# Minibinder variants against ClpS

The target was the ATP-dependent Clp protease adapter protein ClpS.

Target sequence: MTEVSPSLSPKFAVLTRSGSGKTARPARAGDERDEPLRLPDRSSTALLERQEARTKPPPLYQVLLLNDDFTPMEFVVVVLQKFFMMDLEKATQVMLRVHREGRGVCGVYTRDIAATKVELVSSFARMHQHPLQCVMEEA

Starting binder: DFEEFYRYLGEEEERELRAEMGNPFIRRFLRLFLRFEAKYAKPGPPSEEELRRKRRFYRWFARFLRRLAERLRQ

Folding the sequences together gives this model.
């Protein structure tokens, strides 16, 4: 069954896969509320726009690692490779971002997948006796 | 420039890292680090606290590079 998550980016762009111009789902609709998709009746335009907004793609969640002074860099790199499918170069870049900025995005997923990633990473860190924190937030 | 990185290390740390610089992967990762750090360069002289944080970060990454070199030798 399909999971519902807060939308943020690619699934909304997928809705514009019909090769539409800026009117499909653009920043021009910066008010994104003016134009419909498959419109049956003009008297319902405002209602359709409200329905479209309420039926927008499920939201996505980003999964993040938070910096701490005790988890070794190498462990963070291992986590990024093991659970987020990063190669060594990408994992190192994300690890550096975590250290420098306090947090780093590891990936963007539907709610259930993001929650699963958080649980798996947190359990893995605790099993190896590291305080590494993994969290999720609506992207 | 690798010499910029070495300035933040102690003598022994620098010597140990230089011993690994024959490995092209280690050089590649140090360049990656320096390119990453260049994005955060600020004009003007840094405060003492900023220097301490930078020195800790650079020494931390030097340790990472040395451990990486050990793993690559296996």
């Amino acid at each position: 069954m399909t999971e519902v998550s807060p939308s943020l980016s690619p699934k909304f762009a997928v809705l514009t896969r019909s090769g539409s111009g800026k009117t499909a789902r653009p920043a021009r609709a910066g008010d994104e509320r003016d134009e419909p998709l498959r419109l049956p009746d003009r008297s319902s335009t405002a209602l359709l726009e409200r329905q479209e907004a309420r039926t927008k793609p499920p939201p996505l969640y980003q999964v993040l690692l938070l910096n701490d002074d005790f988890t070794p860099m190498e462990f963070v790199v291992v986590v990024l490779q093991k659970f987020f499918m990063m190669d060594l170069e990408k994992a190192t870049q994300v690890m550096l971002r975590v250290h420098r900025e306090g947090r780093g995005v590891c990936g963007v997923y539907t709610r259930d997948i993001a929650a699963t990633k958080v649980e798996l990473v947190s359990s893995f860190a605790r099993m190896h006796q590291h305080p590494l924190q993994c969290v999720m937030e609506e992207a | 420039d690798f010499e910029e990185f070495y300035r933040y290390l102690g003598e022994e740390e620098e010597r140990e890292l230089r011993a690994e610089m024959g490995n092209p992967f280690i050089r590649r990762f140090l360049r990656l680090f320096l390119r990453f750090e260049a994005k955060y360069a600020k004009p003007g002289p840094p405060s003492e606290e900023e220097l301490r944080r930078k020195r800790r970060f650079y020494r931390w990454f030097a340790r990472f590079l040395r451990r990486l070199a050990e793993r690559l030798r296996q």

All structures were computed, so each effect on binding is a prediction rather than a measurement.

## Leu32 to Tyr, Phe36 to Ile

On binder helix 3, Leu32 lay against target Glu89 and Gln93, and Phe36 against target Leu96, Arg97 and Arg100. Our model estimated that Tyr32 with Ile36 greatly diminished binding, so the starting design remained the baseline. No reliable pose emerged. Crowding by tyrosine or the loss of the broad Phe36 ring could have been responsible.

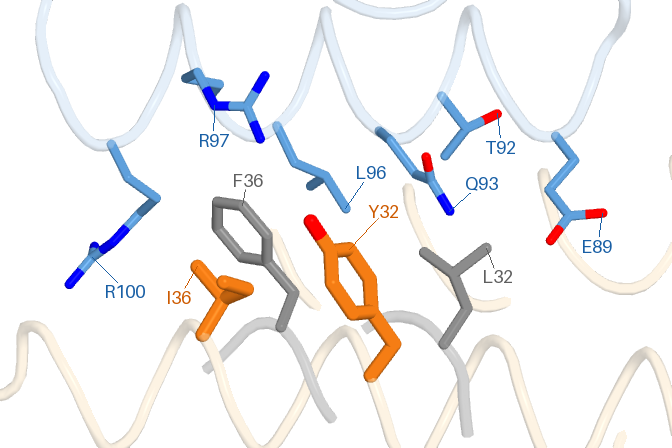
Leu32 to Tyr and Phe36 to Ile (old side chains gray, new orange), with target Glu89, Leu96 and Arg100 in blue. Throughout, dashed lines are the polar contacts of just the one model drawn; the description keeps to bonds found in a majority of the models.

## Leu32 to Asn, Phe57 to Gln

Binder Leu32 touched target Glu89 and Gln93, while Phe57, on binder helix 4, covered target Leu96, His99 and Arg100. In this binder, the two amides sharply reduced predicted binding and were dropped. The pose was uncertain, but both changes probably sacrificed nonpolar packing.

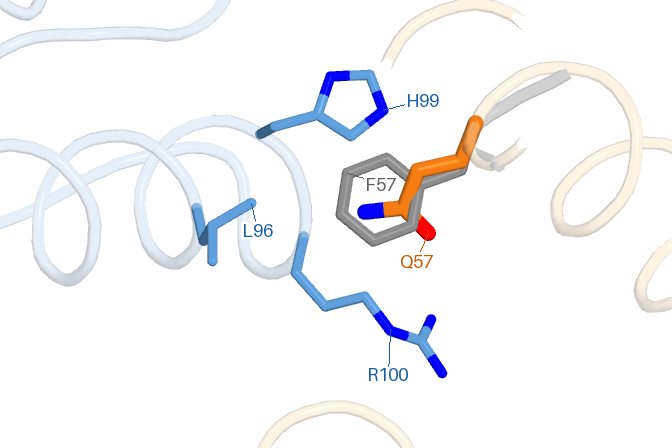
Phe57 to Gln on the baseline pose, with target Leu96, His99 and Arg100.

## Glu37 to Tyr, Phe64 to Tyr, Arg67 to Asn

Binder Glu37 and Arg67 formed salt bridges with target Arg100 and Glu74, respectively, and binder Phe64 rested on target Met73 and Glu74. For this variant, predicted affinity declined, and the baseline stood. Removing the charge pairs was a plausible cause, though there was no dependable pose to inspect.

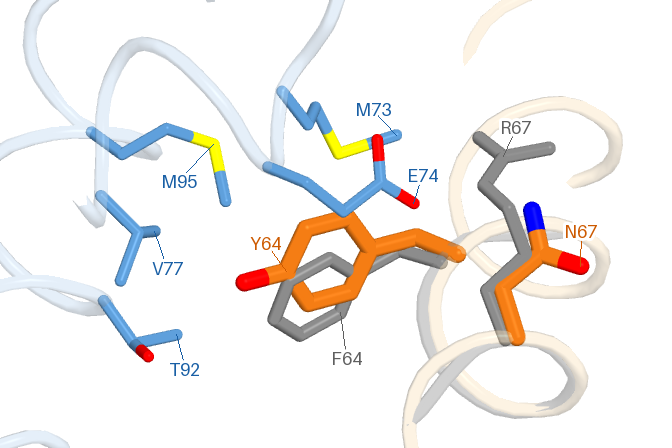
Phe64 to Tyr and Arg67 to Asn on the baseline pose, with target Met73 and Glu74.

## Phe29 to Leu

Phe29, on binder helix 3, contacted target Leu88 and Thr92. Here leucine raised predicted binding substantially and entered the baseline. Leu29 kept those partners and added target Glu89, while binder Arg28 and Phe61 gained packing against target Glu89 and Thr92, respectively. A smaller hydrophobic side chain probably let its neighbors settle closer.

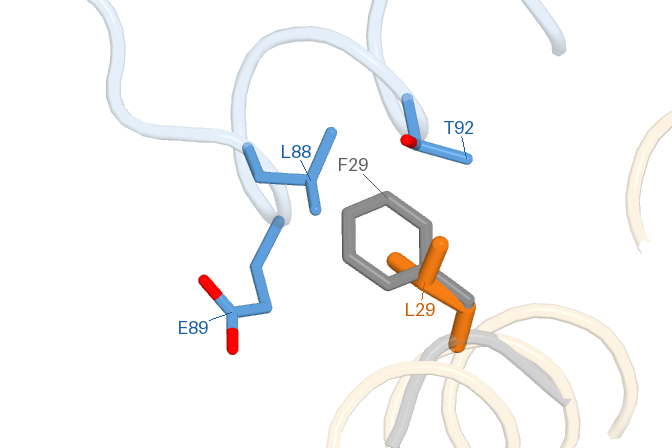
Phe29 to Leu, with the old binder overlaid on the new pose beside target Leu88, Glu89 and Thr92.

## Glu37 to Arg, Phe64 to Leu

Binder Glu37 paired with target Arg100, and binder Phe64 now touched target Met73, Glu74, Val77 and Met95. The variant gave a large predicted affinity loss and was discarded. It could not be placed reliably. Arg37 may have repelled target Arg100, and leucine may have underfilled the ring's space.

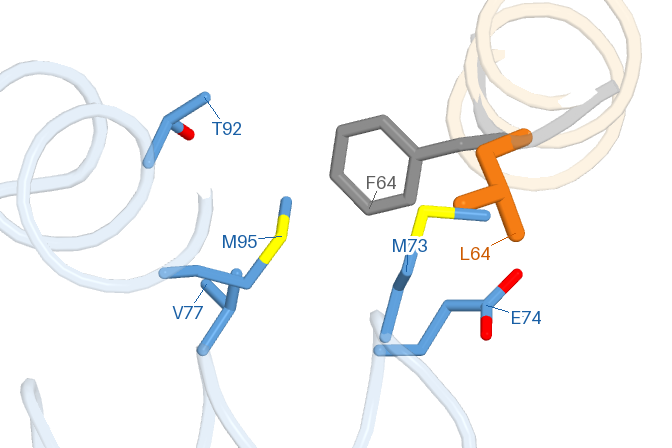
Phe64 to Leu on the baseline pose, with target Met73, Val77 and Met95.

## Leu29 to Arg

Binder Leu29 sat against target Leu88, Glu89 and Thr92. Our model estimated that arginine severely diminished binding, so leucine stayed. No convincing pose resulted. Despite the nearby glutamate, this site seemed to suit compact leucine better than either a long charged chain or the original ring.

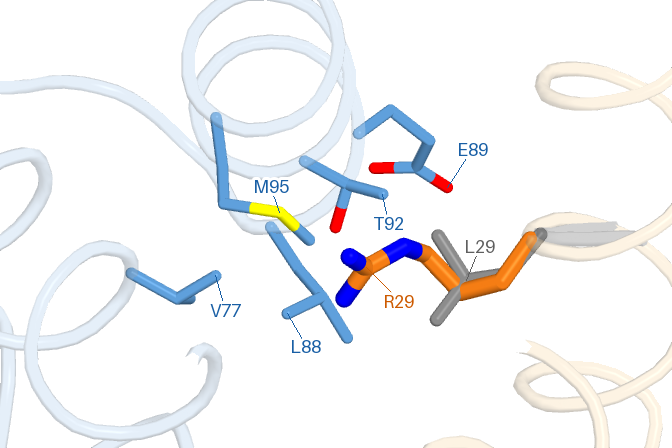
Leu29 to Arg on the baseline pose, with target Leu88, Glu89 and Thr92.

## Leu29 to Gly, Phe64 to Tyr, Arg67 to Leu

Binder Leu29 occupied the target's Leu88 patch and Phe64 its Met73 patch, while Arg67 paired with target Glu74. In this binder, the changes greatly reduced predicted binding and were not kept. The pose shifted, and Gly29 and Leu67 had no lasting contacts. New hydrogen bonds from binder Tyr64 to target Thr92 and binder Trp60 to target Glu74 apparently could not offset the lost packing and salt bridge.

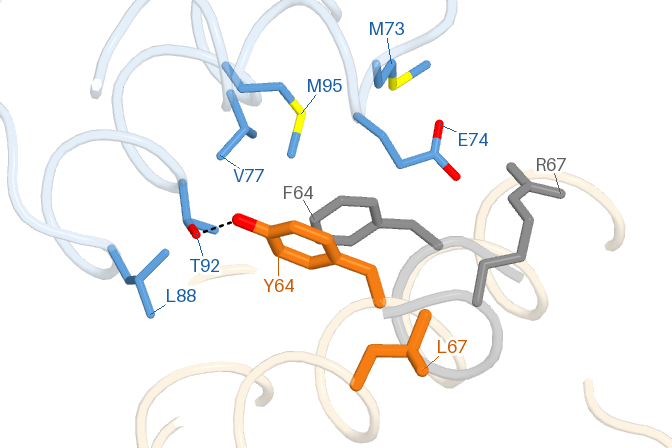
Phe64 to Tyr and Arg67 to Leu, with target Glu74, Val77, Thr92 and Met95.

## Arg28 to Glu, Phe36 to Trp, Lys39 to Gln

On binder helix 3, Arg28 formed a salt bridge with target Glu89, Phe36 covered target Leu96, Arg97 and Arg100, and Lys39 lay near the like-charged Arg97. For this variant, predicted affinity declined steeply, and the baseline held. The pose was unresolved. Repulsion at Glu28 or the bulk of Trp36 may have outweighed any relief from neutralizing Lys39.

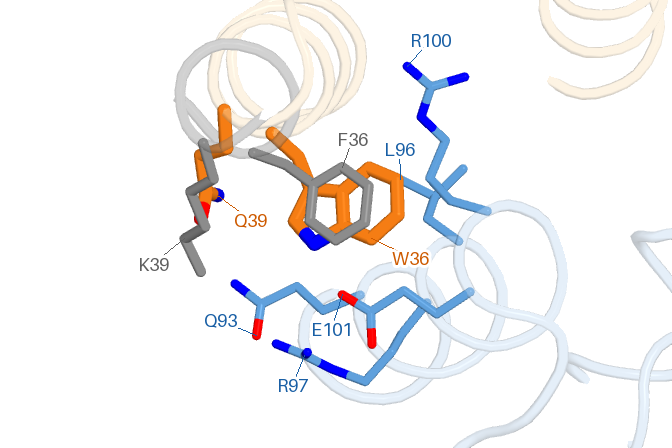
Phe36 to Trp and Lys39 to Gln, with target Leu96, Arg97 and Arg100.

## Tyr40 to Gly, Leu72 to Glu

Tyr40, on binder helix 3, lay across target Arg100 and Glu101 and hydrogen-bonded to the latter. Leu72, on binder helix 4, grazed target Ser5. Here the changes lowered predicted binding sharply and were dropped. Gly40 only brushed Arg100, Glu72 had no stable partner, and binder Arg28 and Leu29 lost some packing. Removing the tyrosine probably mattered more, though it was not tested separately.

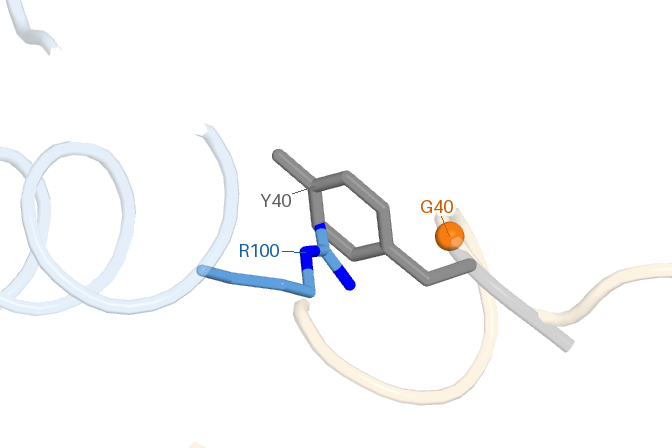
Tyr40 to Gly, with the old binder overlaid on the new pose beside target Arg100.

## Tyr40 to Trp

Binder Tyr40 offered target Arg100 a ring and target Glu101 a hydrogen bond. Tryptophan gave a large predicted affinity loss, so tyrosine stayed. No trustworthy pose emerged, but aromatic character alone seemed insufficient: tryptophan is larger and lacks the hydroxyl.

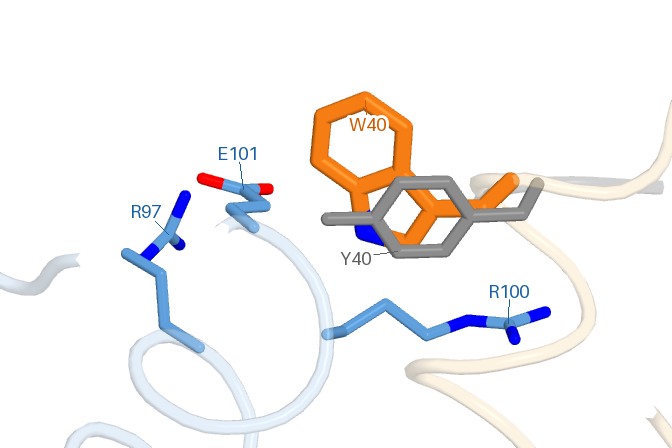
Tyr40 to Trp, with target Arg97, Arg100 and Glu101.

## Phe25 to Val, Phe64 to Arg

Phe25, on binder helix 3, touched target Thr2, and binder Phe64 met target Met73, Glu74, Val77 and Met95. Our model estimated that the pair greatly boosted binding, and both joined the baseline. In a shifted pose, Val25 had no regular contact, while Arg64 touched Met73 and hydrogen-bonded to the backbone of target Asp69. Binder Leu32 gained target Leu88 and Thr92, and binder Arg35 formed a salt bridge with target Glu89, although binder Arg28 and Leu29 lost some packing. This repositioning may explain the gain, which could not be assigned to either change alone.

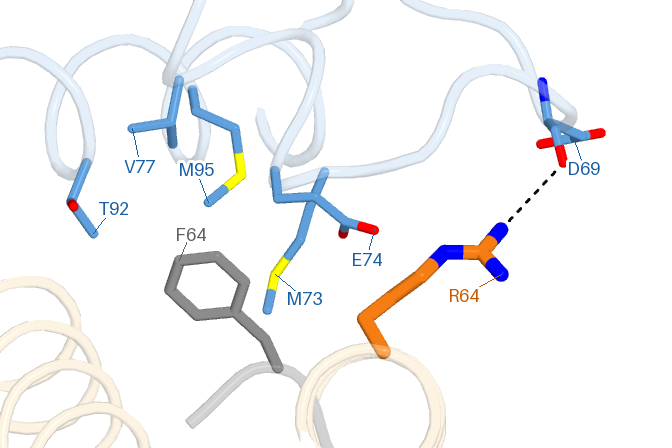
Phe64 to Arg, with target Asp69, Met73 and Glu74.

## Leu68 to Arg

Leu68, on binder helix 4, leaned on target Glu74. In this binder, arginine strongly reduced predicted binding and was rejected. The pose was uncertain. Leucine's nonpolar packing may have been worth more than a possible salt bridge.

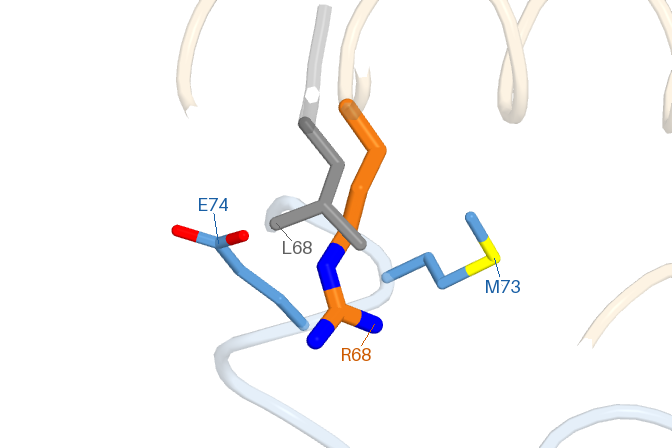
Leu68 to Arg, with target Met73 and Glu74.

## Arg56 to Lys

Arg56, on binder helix 4, had no persistent target contact. For the lysine variant, predicted affinity held roughly steady, and the baseline was retained. Lys56 also found no partner, which likely explained why this charge-preserving swap mattered little.

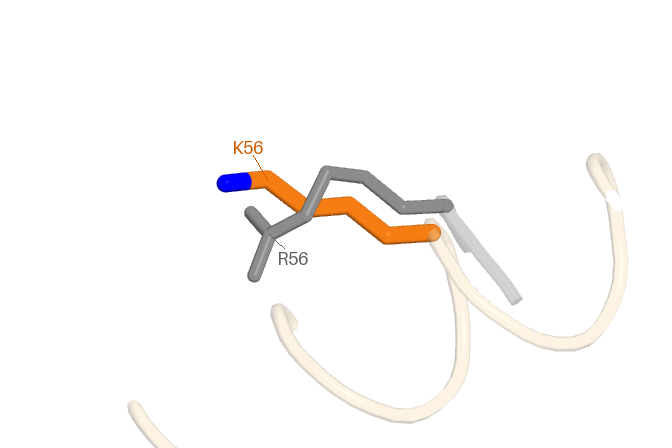
Arg56 to Lys, with no target residue near enough to draw.

## Arg28 to Asn, Arg53 to Ala, Phe57 to Thr

Binder Arg28 now only skimmed target Leu88. On binder helix 4, Arg53 lay near the like-charged target Arg100, and Phe57 covered target Leu96 and His99. Here the changes lowered predicted binding greatly and were dropped. Asn28 still skimmed Leu88, Ala53 had no stable contact, Thr57 scarcely reached His99, and binder Leu32 lost its packing against Leu88. Losing the ring was a likely contributor, consistent with the earlier Gln57 variant, though neither isolated it.

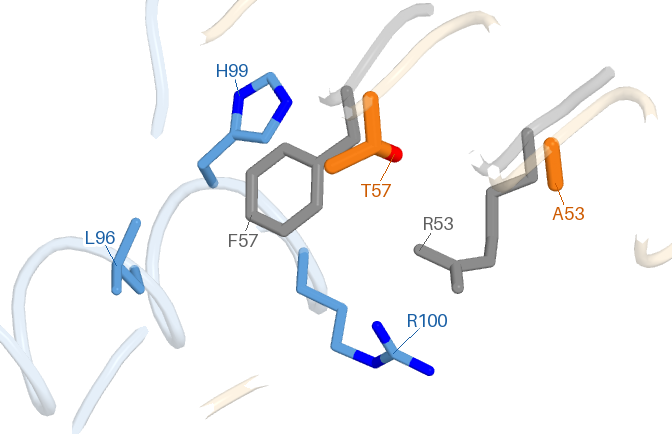
Phe57 to Thr and Arg53 to Ala, with target Leu96, His99 and Arg100.

## Arg56 to Lys, Trp60 to Ala, Arg64 to Phe

On binder helix 4, Arg56 lacked a target partner, Trp60 touched target His99, and Arg64 met target Asp69 and Met73. The variant gave a predicted affinity gain and became the baseline. The pose moved again: Ala60 touched Met73, Phe64 covered target Met73, Glu74 and Val77, and Lys56 stayed free. Binder Leu29 regained target Leu88 and Glu89, binder Leu32 returned to target Gln93, and binder Arg35 lost its salt bridge. Since Lys56 alone had been neutral, the gain probably came from positions 60 and 64, perhaps because alanine left room for the restored ring.

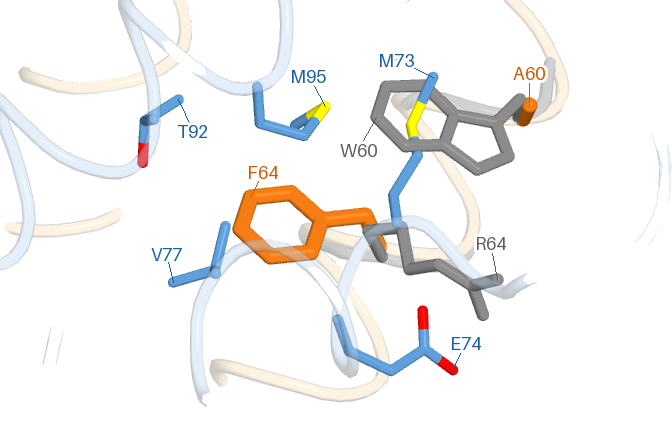
Arg64 to Phe and Trp60 to Ala, with the old binder overlaid on the new pose beside target Met73, Glu74 and Val77.

## Arg67 to Gly, Arg71 to Glu

On binder helix 4, Arg67 formed a salt bridge with target Glu74, which Arg71 touched lightly. Our model estimated that the pair did not appreciably change binding, and the baseline stayed. Gly67 lost contact, while Glu71 lay against target Phe12. Either the new contact compensated or the bridge contributed little.

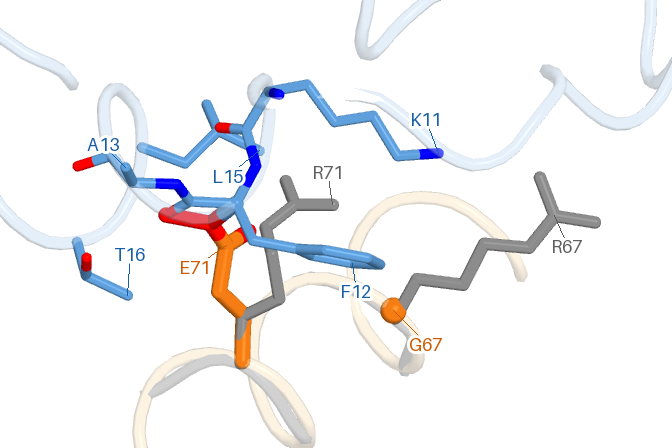
Arg71 to Glu and Arg67 to Gly, with the old binder overlaid on the new pose beside target Lys11 and Phe12.

## The best design and what ClpS favored

The best design, predicted to bind far better than the start, carried Phe25 to Val, Phe29 to Leu, Arg56 to Lys and Trp60 to Ala.

Final binder: DFEEFYRYLGEEEERELRAEMGNPVIRRLLRLFLRFEAKYAKPGPPSEEELRRKRKFYRAFARFLRRLAERLRQ

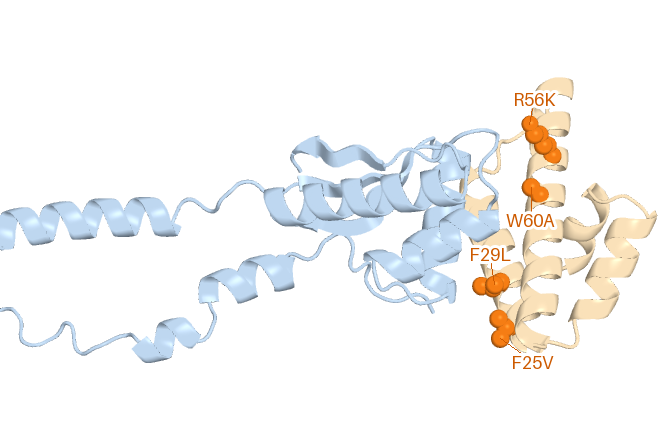
The final complex, with the target pale blue, the binder pale orange and side chains differing from the start as orange spheres.

The predictions favored a closely fitted hydrophobic face on binder helices 3 and 4. Leucine at 29 suited target Leu88 and Thr92, the clearest single gain. Binder Phe33, Phe36, Phe57 and Phe61 surrounded target Leu96, while small Ala60 and aromatic Phe64 shared target Met73. Arg64 also featured in an improved variant with a different pose. Among polar contacts, the predictions favored binder Tyr40 at target Glu101 and, less certainly, binder Arg28 and Glu37 opposite target Glu89 and Arg100.

They disfavored arginine at binder positions 29 and 68 and tryptophan at 40. Combined changes also argued against replacing Leu32 or Phe36, removing the rings at 40 or 57, or reversing the charges at 28 or 37.